The last residue of the target, a bacterial YlxR domain-containing protein, is a glutamate, and the starting nanobody gathered its CDR2 loop around it. CDR1 lay against neighbouring helices, while CDR3 reached toward charged residues beyond them.

Target sequence: MKVKKIPLRMCTGCMEMKPKKELIRVVRSQDGEVSMDLTGKKSGRGAYICKDIECLEKAFKTKRLSRNLDAVIDEEIYNRLREEIINE

Starting nanobody: EVQLVESGGGLVQPGGSLRLSCAASGFTFSYHRMYWVRQAPGKGLEWVSEITQKGYTTKYPDSVKGRFTISRDNAKNTLYLQMNSLRPEDTAVYYCAKRRGGSFNPESAYRGQGTLVTVSS

The predicted pose of the binder on its target:
């Protein structure tokens, strides 16, 4: 059986496995800073969300994003994620 | 509540063109990807196009690529489908659609009542 070449990750909003390129990666760095990883090069614990406003809202409302990162997701981070989605 | 109202369908000869419109309300239109799907007589729903929130990326299946163009006007909360070089197999009810969470699924998506496109001599 052939191994899939496209890496999949679970969206913390809808809980479905998606190709990594369809997701936004959010990273907590070693010093605890949370940011978007737009290049795929940031080090740290990562969590993923679809580029879909309903997935962002669900991940935030259910606390899945903050739990997966073991970090507080403040309003500034939430707003930057929302802007990344709506500006596509 | 999500409301989508399609219009612009009609009877057209093969090789002709039509432009469909979809008026959206009940949600922040500019925040969402939008889709067109169609249902030919006796067939299931078929995805025919997708457009991102600002319109920078569009996608089509091979069956319509190069002939159909999706676009949007976020100031007017309106989605469009320009259909050129129409063929008899494009005959269908066309629906404007919005994702109902998760992955896009034509069967579970929000859809309007549809607009009939008939391509016939």
């Amino acid at each position: 059986m052939k191994v899939k070449k496209i890496p999949l990750r679970m969206c913390t909003g809808c809980m479905e496995m998606k190709p990594k390129k369809e997701l936004i990666r959010v990273v907590r760095s070693q010093d605890g800073e949370v940011s978007m990883d737009l290049t795929g090069k940031k080090s740290g614990r990562g969590a993923y969300i679809c580029k879909d406003i309903e997935c962002l809202e669900k991940a935030f409302k259910t606390k899945r994003l903050s739990r997966n990162l073991d970090a507080v997701i403040d309003e500034e981070i939430y707003n930057r994620l929302r802007e990344e989605i709506i500006n596509e | 509540e999500v409301q989508l109202v399609e219009s612009g369908g009609g009877l057209v000869q093969p090789g002709g063109s039509l432009r469909l419109s979809c008026a959206a309300s009940g949600f922040t239109f500019s925040y969402h990807r939008m889709y067109w799907v169609r249902q030919a007589p006796g067939k299931g729903l078929e995805w025919v196009s997708e457009i991102t929130q600002k319109g920078y990326t569009t996608k089509y299946p091979d069956s319509v690529k190069g002939r159909f163009t999706i676009s949007r006007d976020n100031a007017k909360n309106t989605l469009y489908l320009q259909m050129n070089s129409l063929r008899p197999e494009d005959t269908a009810v066309y629906y404007c659609a919005k994702r109902r969470g998760g992955s896009f699924n034509p069967e579970s998506a929000y859809r309007g009542q549809g607009t009939l496109v008939t391509v016939s001599s």

All structures and outcomes described here were predicted by computation, and none was measured in an experiment. Residues are numbered sequentially along each chain, not by an antibody scheme.

## Mutant 1: Q53V

Q53V replaced a CDR2 glutamine that rested against target Ile85 and Ile86 and hydrogen-bonded to the backbones of Ile85 and Glu88. Predicted affinity decreased relative to the starting design, which remained the running best. The mutant could not be placed reliably, but valine's short, branched side chain probably lacked the reach and polarity used here.

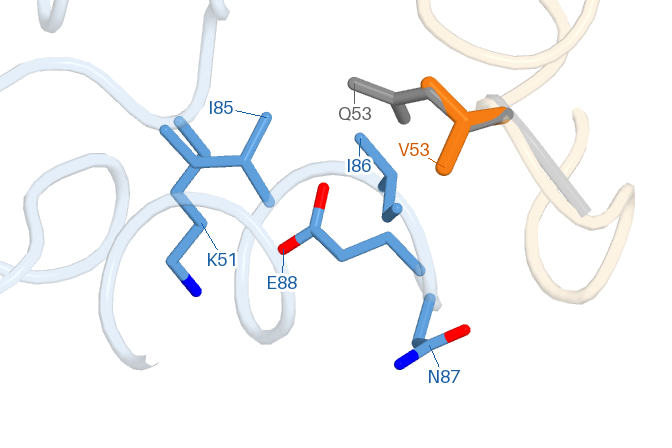
Q53V laid onto the earlier pose, with the old side chain in gray, the new one in orange, and target residues including Ile85, Ile86 and Glu88 in blue. The close-ups each come from a single predicted structure, whose polar contacts are dashed; some don't hold up in repeat predictions, and the text doesn't count them.

## Mutant 2: G101W

In CDR3, G101W put tryptophan where glycine had only grazed target Asp52 and Glu54. The mutant scored below the starting design and was dropped. No dependable binding geometry emerged; the rigid indole may have been too bulky to fit beside the target helix.

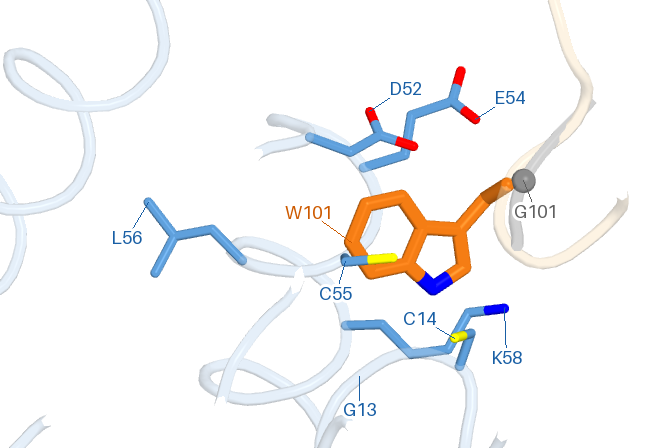
G101W superimposed on the earlier pose, near target Asp52, Glu54, Cys55 and Lys58.

## Mutant 3: F104Y

F104Y added a hydroxyl to a CDR3 phenylalanine that had no consistent contact with the target. Computed binding went up, making this the running best.

The tyrosine lay against target Lys18 and hydrogen-bonded to Glu22. Elsewhere, binder Tyr31 gained packing against target Arg82, and binder Arg99 lost its salt bridge to target Asp52. In this background, the hydroxyl plausibly gave the loop an extra polar anchor.

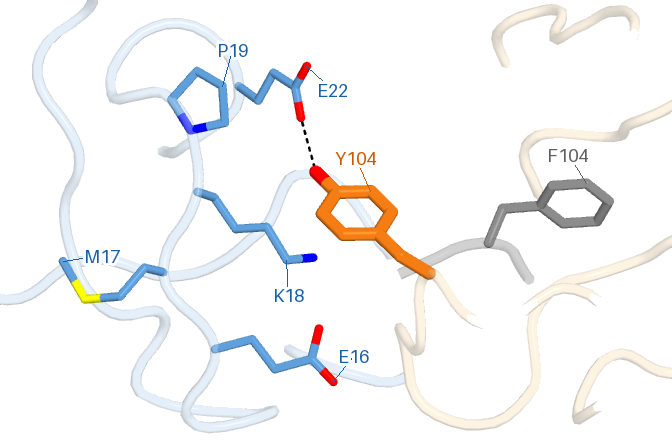
F104Y beside target Lys18, Pro19 and Glu22.

## Mutant 4: G101M

G101M changed a binder glycine whose backbone now hydrogen-bonded to target Glu54. The modelled interaction got stronger, and the edit was carried forward with F104Y.

Methionine settled against target Glu54, Cys55 and Lys58. Its flexible, unbranched chain could probably follow a surface that tryptophan could not. The gain came despite the loss of two hydrogen bonds, from binder Tyr31 to target Arg82 and binder Tyr104 to target Glu22, and of binder His32's packing against target Glu54.

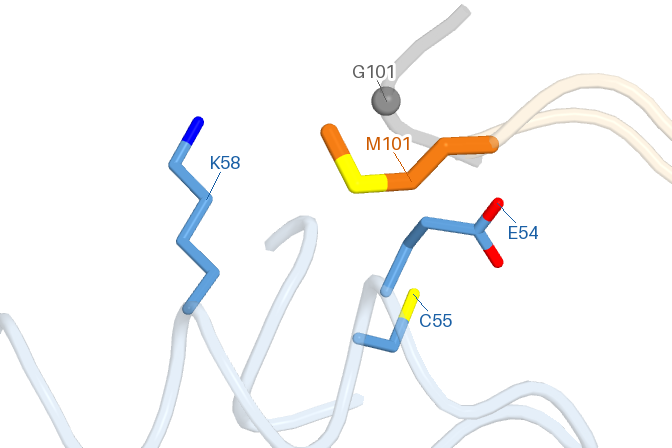
G101M with target Glu54, Cys55 and Lys58.

## Mutant 5: K54L

Binder Lys54 in CDR2 lay along target Asn87 and Glu88, and K54L exchanged it for leucine. Predicted affinity decreased sharply, so lysine stayed. No reliable complex was obtained, though a positive side chain would be expected to suit the acidic chain end better than a hydrophobic one.

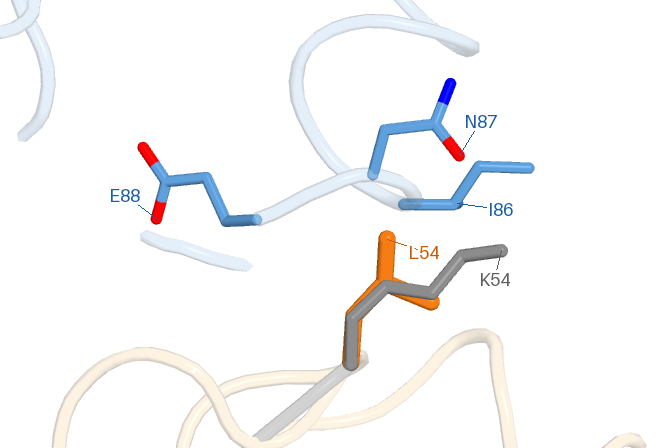
K54L overlaid on the earlier pose, next to target Ile86, Asn87 and Glu88.

## Mutant 6: Q53L

Q53L substituted leucine for the binder glutamine that still contacted target Ile85 and Ile86. This mutant underperformed the running best by a wide margin in silico and was set aside. Its placement was uncertain. Leucine might seem a natural partner for two isoleucines, but the result suggested that glutamine's amide or its shape mattered more than hydrophobicity.

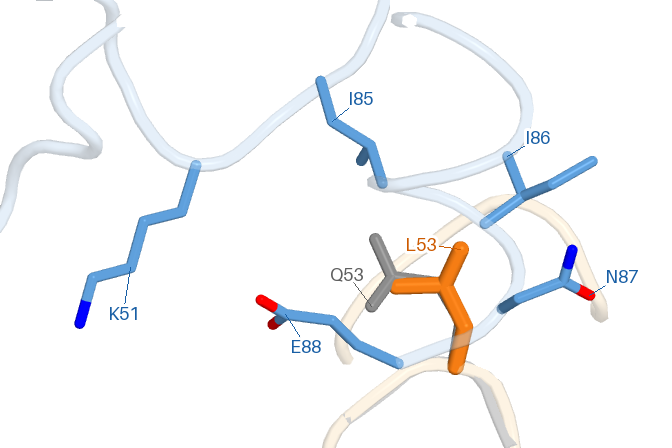
Q53L laid onto the earlier pose among target Lys51, Ile85, Ile86 and Glu88.

## Mutant 7: G55A+R99Y

G55A+R99Y altered two lightly engaged binder residues: Gly55 in CDR2 brushed target Glu88, and Arg99 in CDR3 brushed target Asp52. Computed binding went down steeply, and neither edit was kept.

Alanine remained at the fringe of target Glu88, while tyrosine found no lasting partner. The nanobody shifted, and its His32 lost contact with target Ile53. Either reduced backbone freedom or the lost positive charge could have been responsible, since the edits were not separated.

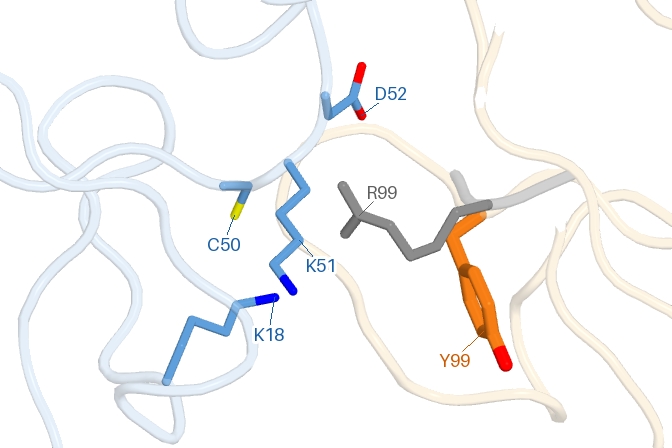
The R99Y edit near target Lys18, Lys51 and Asp52.

## Mutant 8: Y31N+T52N

Y31N+T52N introduced two asparagines. Tyr31 in CDR1 had covered target Ile53, Arg82 and Ile86, while Thr52 in CDR2 had pressed against target Glu88 and hydrogen-bonded to its backbone. The pair scored far below the running best and was discarded. No trustworthy arrangement was found. Losing the aromatic surface or disturbing the hydrogen bond might each have contributed.

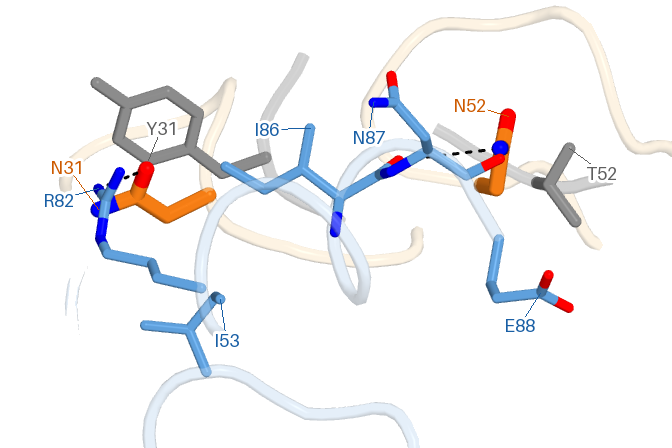
Y31N+T52N with target Ile53, Arg82, Ile86 and Glu88.

## Mutant 9: Q53G

Q53G removed the binder side chain that lay against target Ile85 and Ile86. The modelled interaction got much weaker, and glutamine was retained. Again the binding geometry was unresolved. Taken with valine and leucine, glycine suggested that this position needed both length and a polar tip.

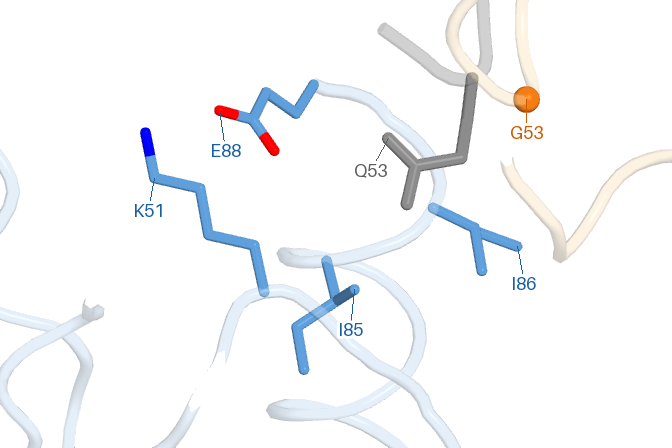
Q53G beside target Lys51, Ile85, Ile86 and Glu88.

## Mutant 10: R99K

R99K kept the positive charge of binder Arg99, which made only glancing contact with target Asp52. Predicted affinity increased, and the running best became R99K+G101M+F104Y.

Lysine just reached target Glu22, and binder Tyr104 stopped packing against that same residue. These contacts did not explain the gain.

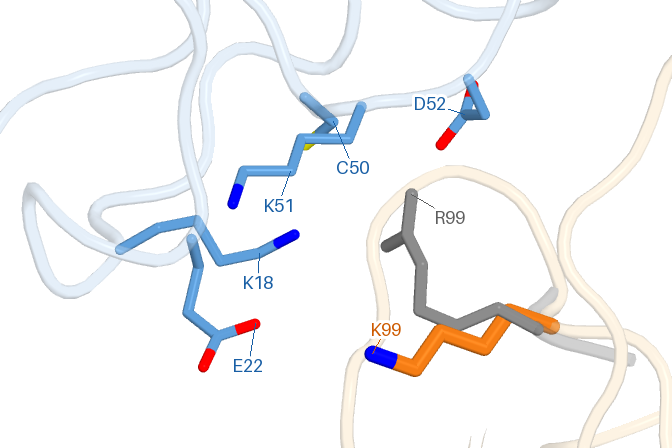
R99K with target Lys18, Glu22 and Asp52.

## Mutant 11: Y31W

Y31W enlarged the CDR1 ring that sat on target Ile53, Arg82 and Ile86. The mutant heavily underperformed the running best in silico, so tyrosine stayed.

Tryptophan touched the same residues, but binder His32 came away from target Ile53 and binder Lys54 from target Glu88. Binder Lys59 also moved away from the like charge of target Lys51. The larger ring may have held its own patch at the cost of displacing other parts of the interface.

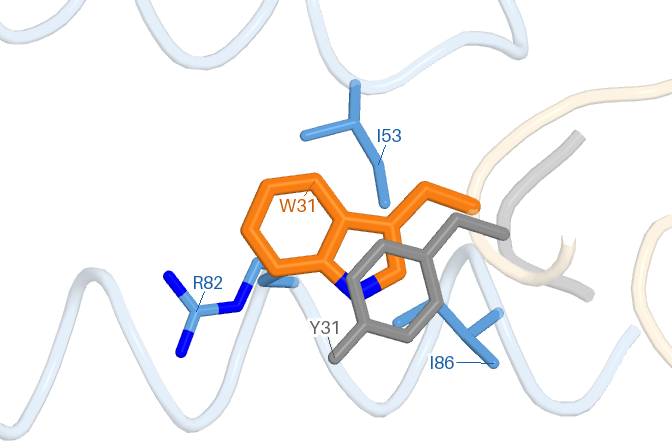
Y31W against target Ile53, Arg82 and Ile86.

## Mutant 12: T52H

T52H replaced the CDR2 threonine that held target Glu88 through packing and a hydrogen bond to its backbone. Computed binding went down markedly, leaving the running best unchanged. The complex could not be modelled with confidence. An imidazole was probably too large to reproduce the close approach of threonine's hydroxyl.

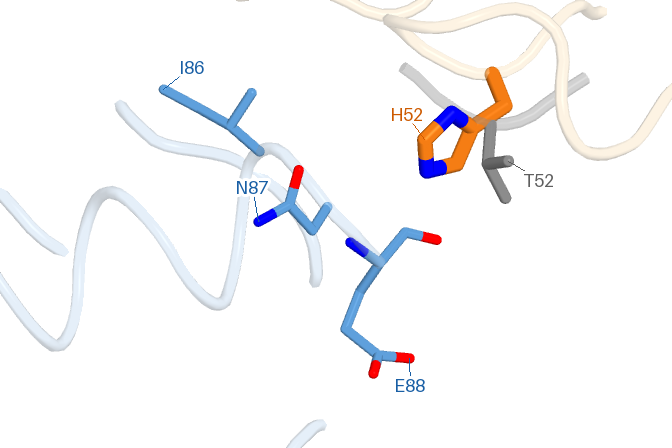
T52H near target Ile86, Asn87 and Glu88.

## Mutant 13: Y31G

With Y31G, the binder gave up the ring spanning target Ile53, Arg82 and Ile86. There was a large decrease in predicted affinity, and the edit was not kept.

Glycine merely skimmed target Asp52 and Ile53. Binder His32 and Arg33 gained contacts with target Asp52, and binder Gln53 hydrogen-bonded to the backbone of target Lys51, but these apparently could not replace the aromatic packing. Tyrosine seemed to be the best-fitting size among those tried.

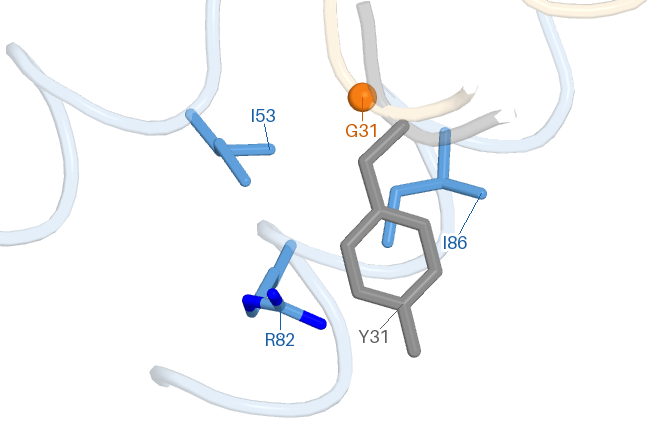
Y31G with target Ile53, Arg82 and Ile86.

## Mutant 14: R33Y

R33Y removed a CDR1 arginine that formed a salt bridge with target Glu88 while lying against the similarly charged target Lys51. The mutant scored far below the running best and was dropped. It had no well-defined bound position. Arginine's attraction to nearby acidic groups likely outweighed any repulsion from the lysine.

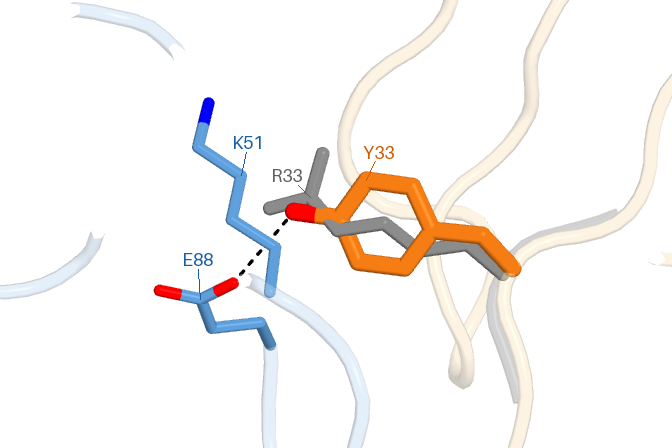
R33Y with target Lys51 and Glu88.

## Mutant 15: Y56T+Y104F

Y56T+Y104F changed binder Tyr56 in CDR2, which leaned on target Glu88, and restored phenylalanine in place of binder Tyr104, which by then contacted target Lys18 and Pro19. The modelled interaction got stronger, and both edits entered the running best.

Threonine kept the packing against target Glu88 and added a hydrogen bond to its backbone, while phenylalanine had no persistent contact. Binder His32 gained a hydrogen bond to target Glu54, and binder Gln53 one to the backbone of target Lys51. Binder Arg33 and Lys59 moved clear of that lysine's charge, with the arginine forming a salt bridge to target Asp52. Better charge pairing may have helped, but this comparison alone could credit neither edit.

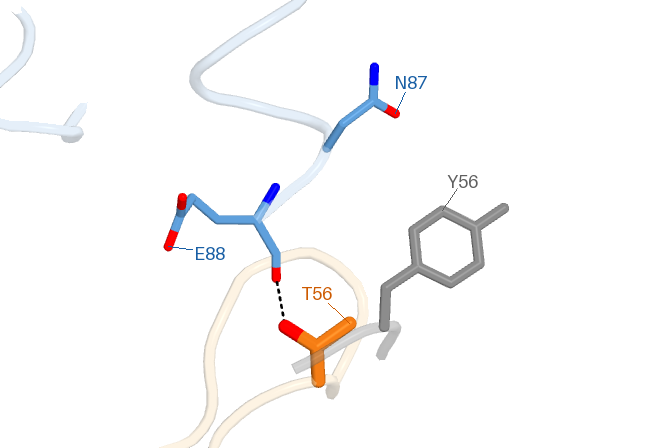
The Y56T edit beside target Asn87 and Glu88.

## Mutant 16: F104Y

F104Y returned the hydroxyl to binder Phe104, which had no stable target partner, this time with binder Thr56 in place. Computed binding went down, so phenylalanine was retained.

Tyrosine again met target Lys18 and Pro19, but without the hydrogen bond to Glu22 seen in mutant 3. The polar contacts just gained by binder His32, Arg33 and Gln53 disappeared, and binder Arg33 and Lys59 were back near target Lys51. That rearrangement therefore followed position 104. Tyrosine's value apparently depended on the surrounding sequence, and here its local packing seemed to cost better contacts elsewhere.

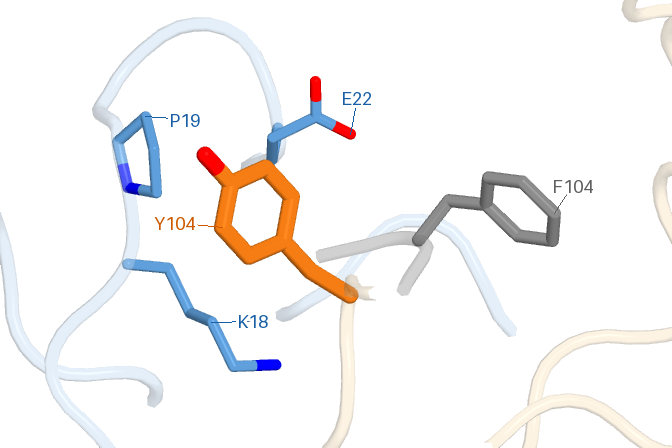
F104Y near target Lys18, Pro19 and Glu22, with the previous binder laid onto the new pose.

## The final design

The overall best was mutant 15, which differed from the start by Y56T+R99K+G101M. It far outperformed the starting nanobody in silico, although its predicted interface was only moderately confident.

Final sequence: EVQLVESGGGLVQPGGSLRLSCAASGFTFSYHRMYWVRQAPGKGLEWVSEITQKGTTTKYPDSVKGRFTISRDNAKNTLYLQMNSLRPEDTAVYYCAKKRMGSFNPESAYRGQGTLVTVSS

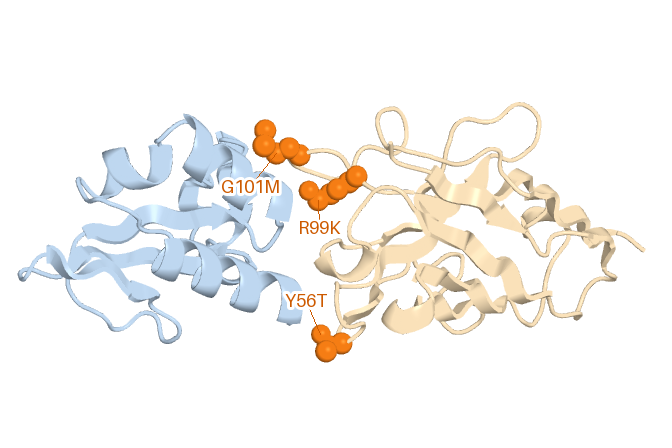
The whole final complex, with the target in pale blue, the binder in pale orange and the side chains changed by Y56T+R99K+G101M as orange spheres.

## What the predictions favored

At the target's terminal Glu88, the predictions favored a polar CDR2: small hydroxyl side chains at binder positions 52 and 56 bonding to the target backbone, with lysine at 54 alongside. The contribution of binder Thr56 was not established on its own. Binder Gln53, which touched target Ile86 and bonded to the backbone of Lys51, was preferred to every replacement tried.

On the target helices, the preferred packing came from binder Tyr31 over target Ile53, Arg82 and Ile86, and from flexible binder Met101 against target Cys14, Glu54, Cys55 and Lys58. The acidic patch was best matched by positive or polar side chains, with binder Arg33 and Lys99 at target Asp52, and binder Lys98 and His32 at target Glu54. Binder Ser103 added hydrogen bonding to target Glu16. Binder positions 32, 98 and 103 were never varied, so their roles rested on modelled contacts alone.

The predictions argued against aliphatic replacements at binder positions 53 and 54, glycine at 31 or 53, tryptophan at 31 or 101, histidine at 52, and tyrosine in place of Arg33. At position 104 they favored phenylalanine in the final background, a reminder that an added contact should be judged together with what it changes across the rest of the interface.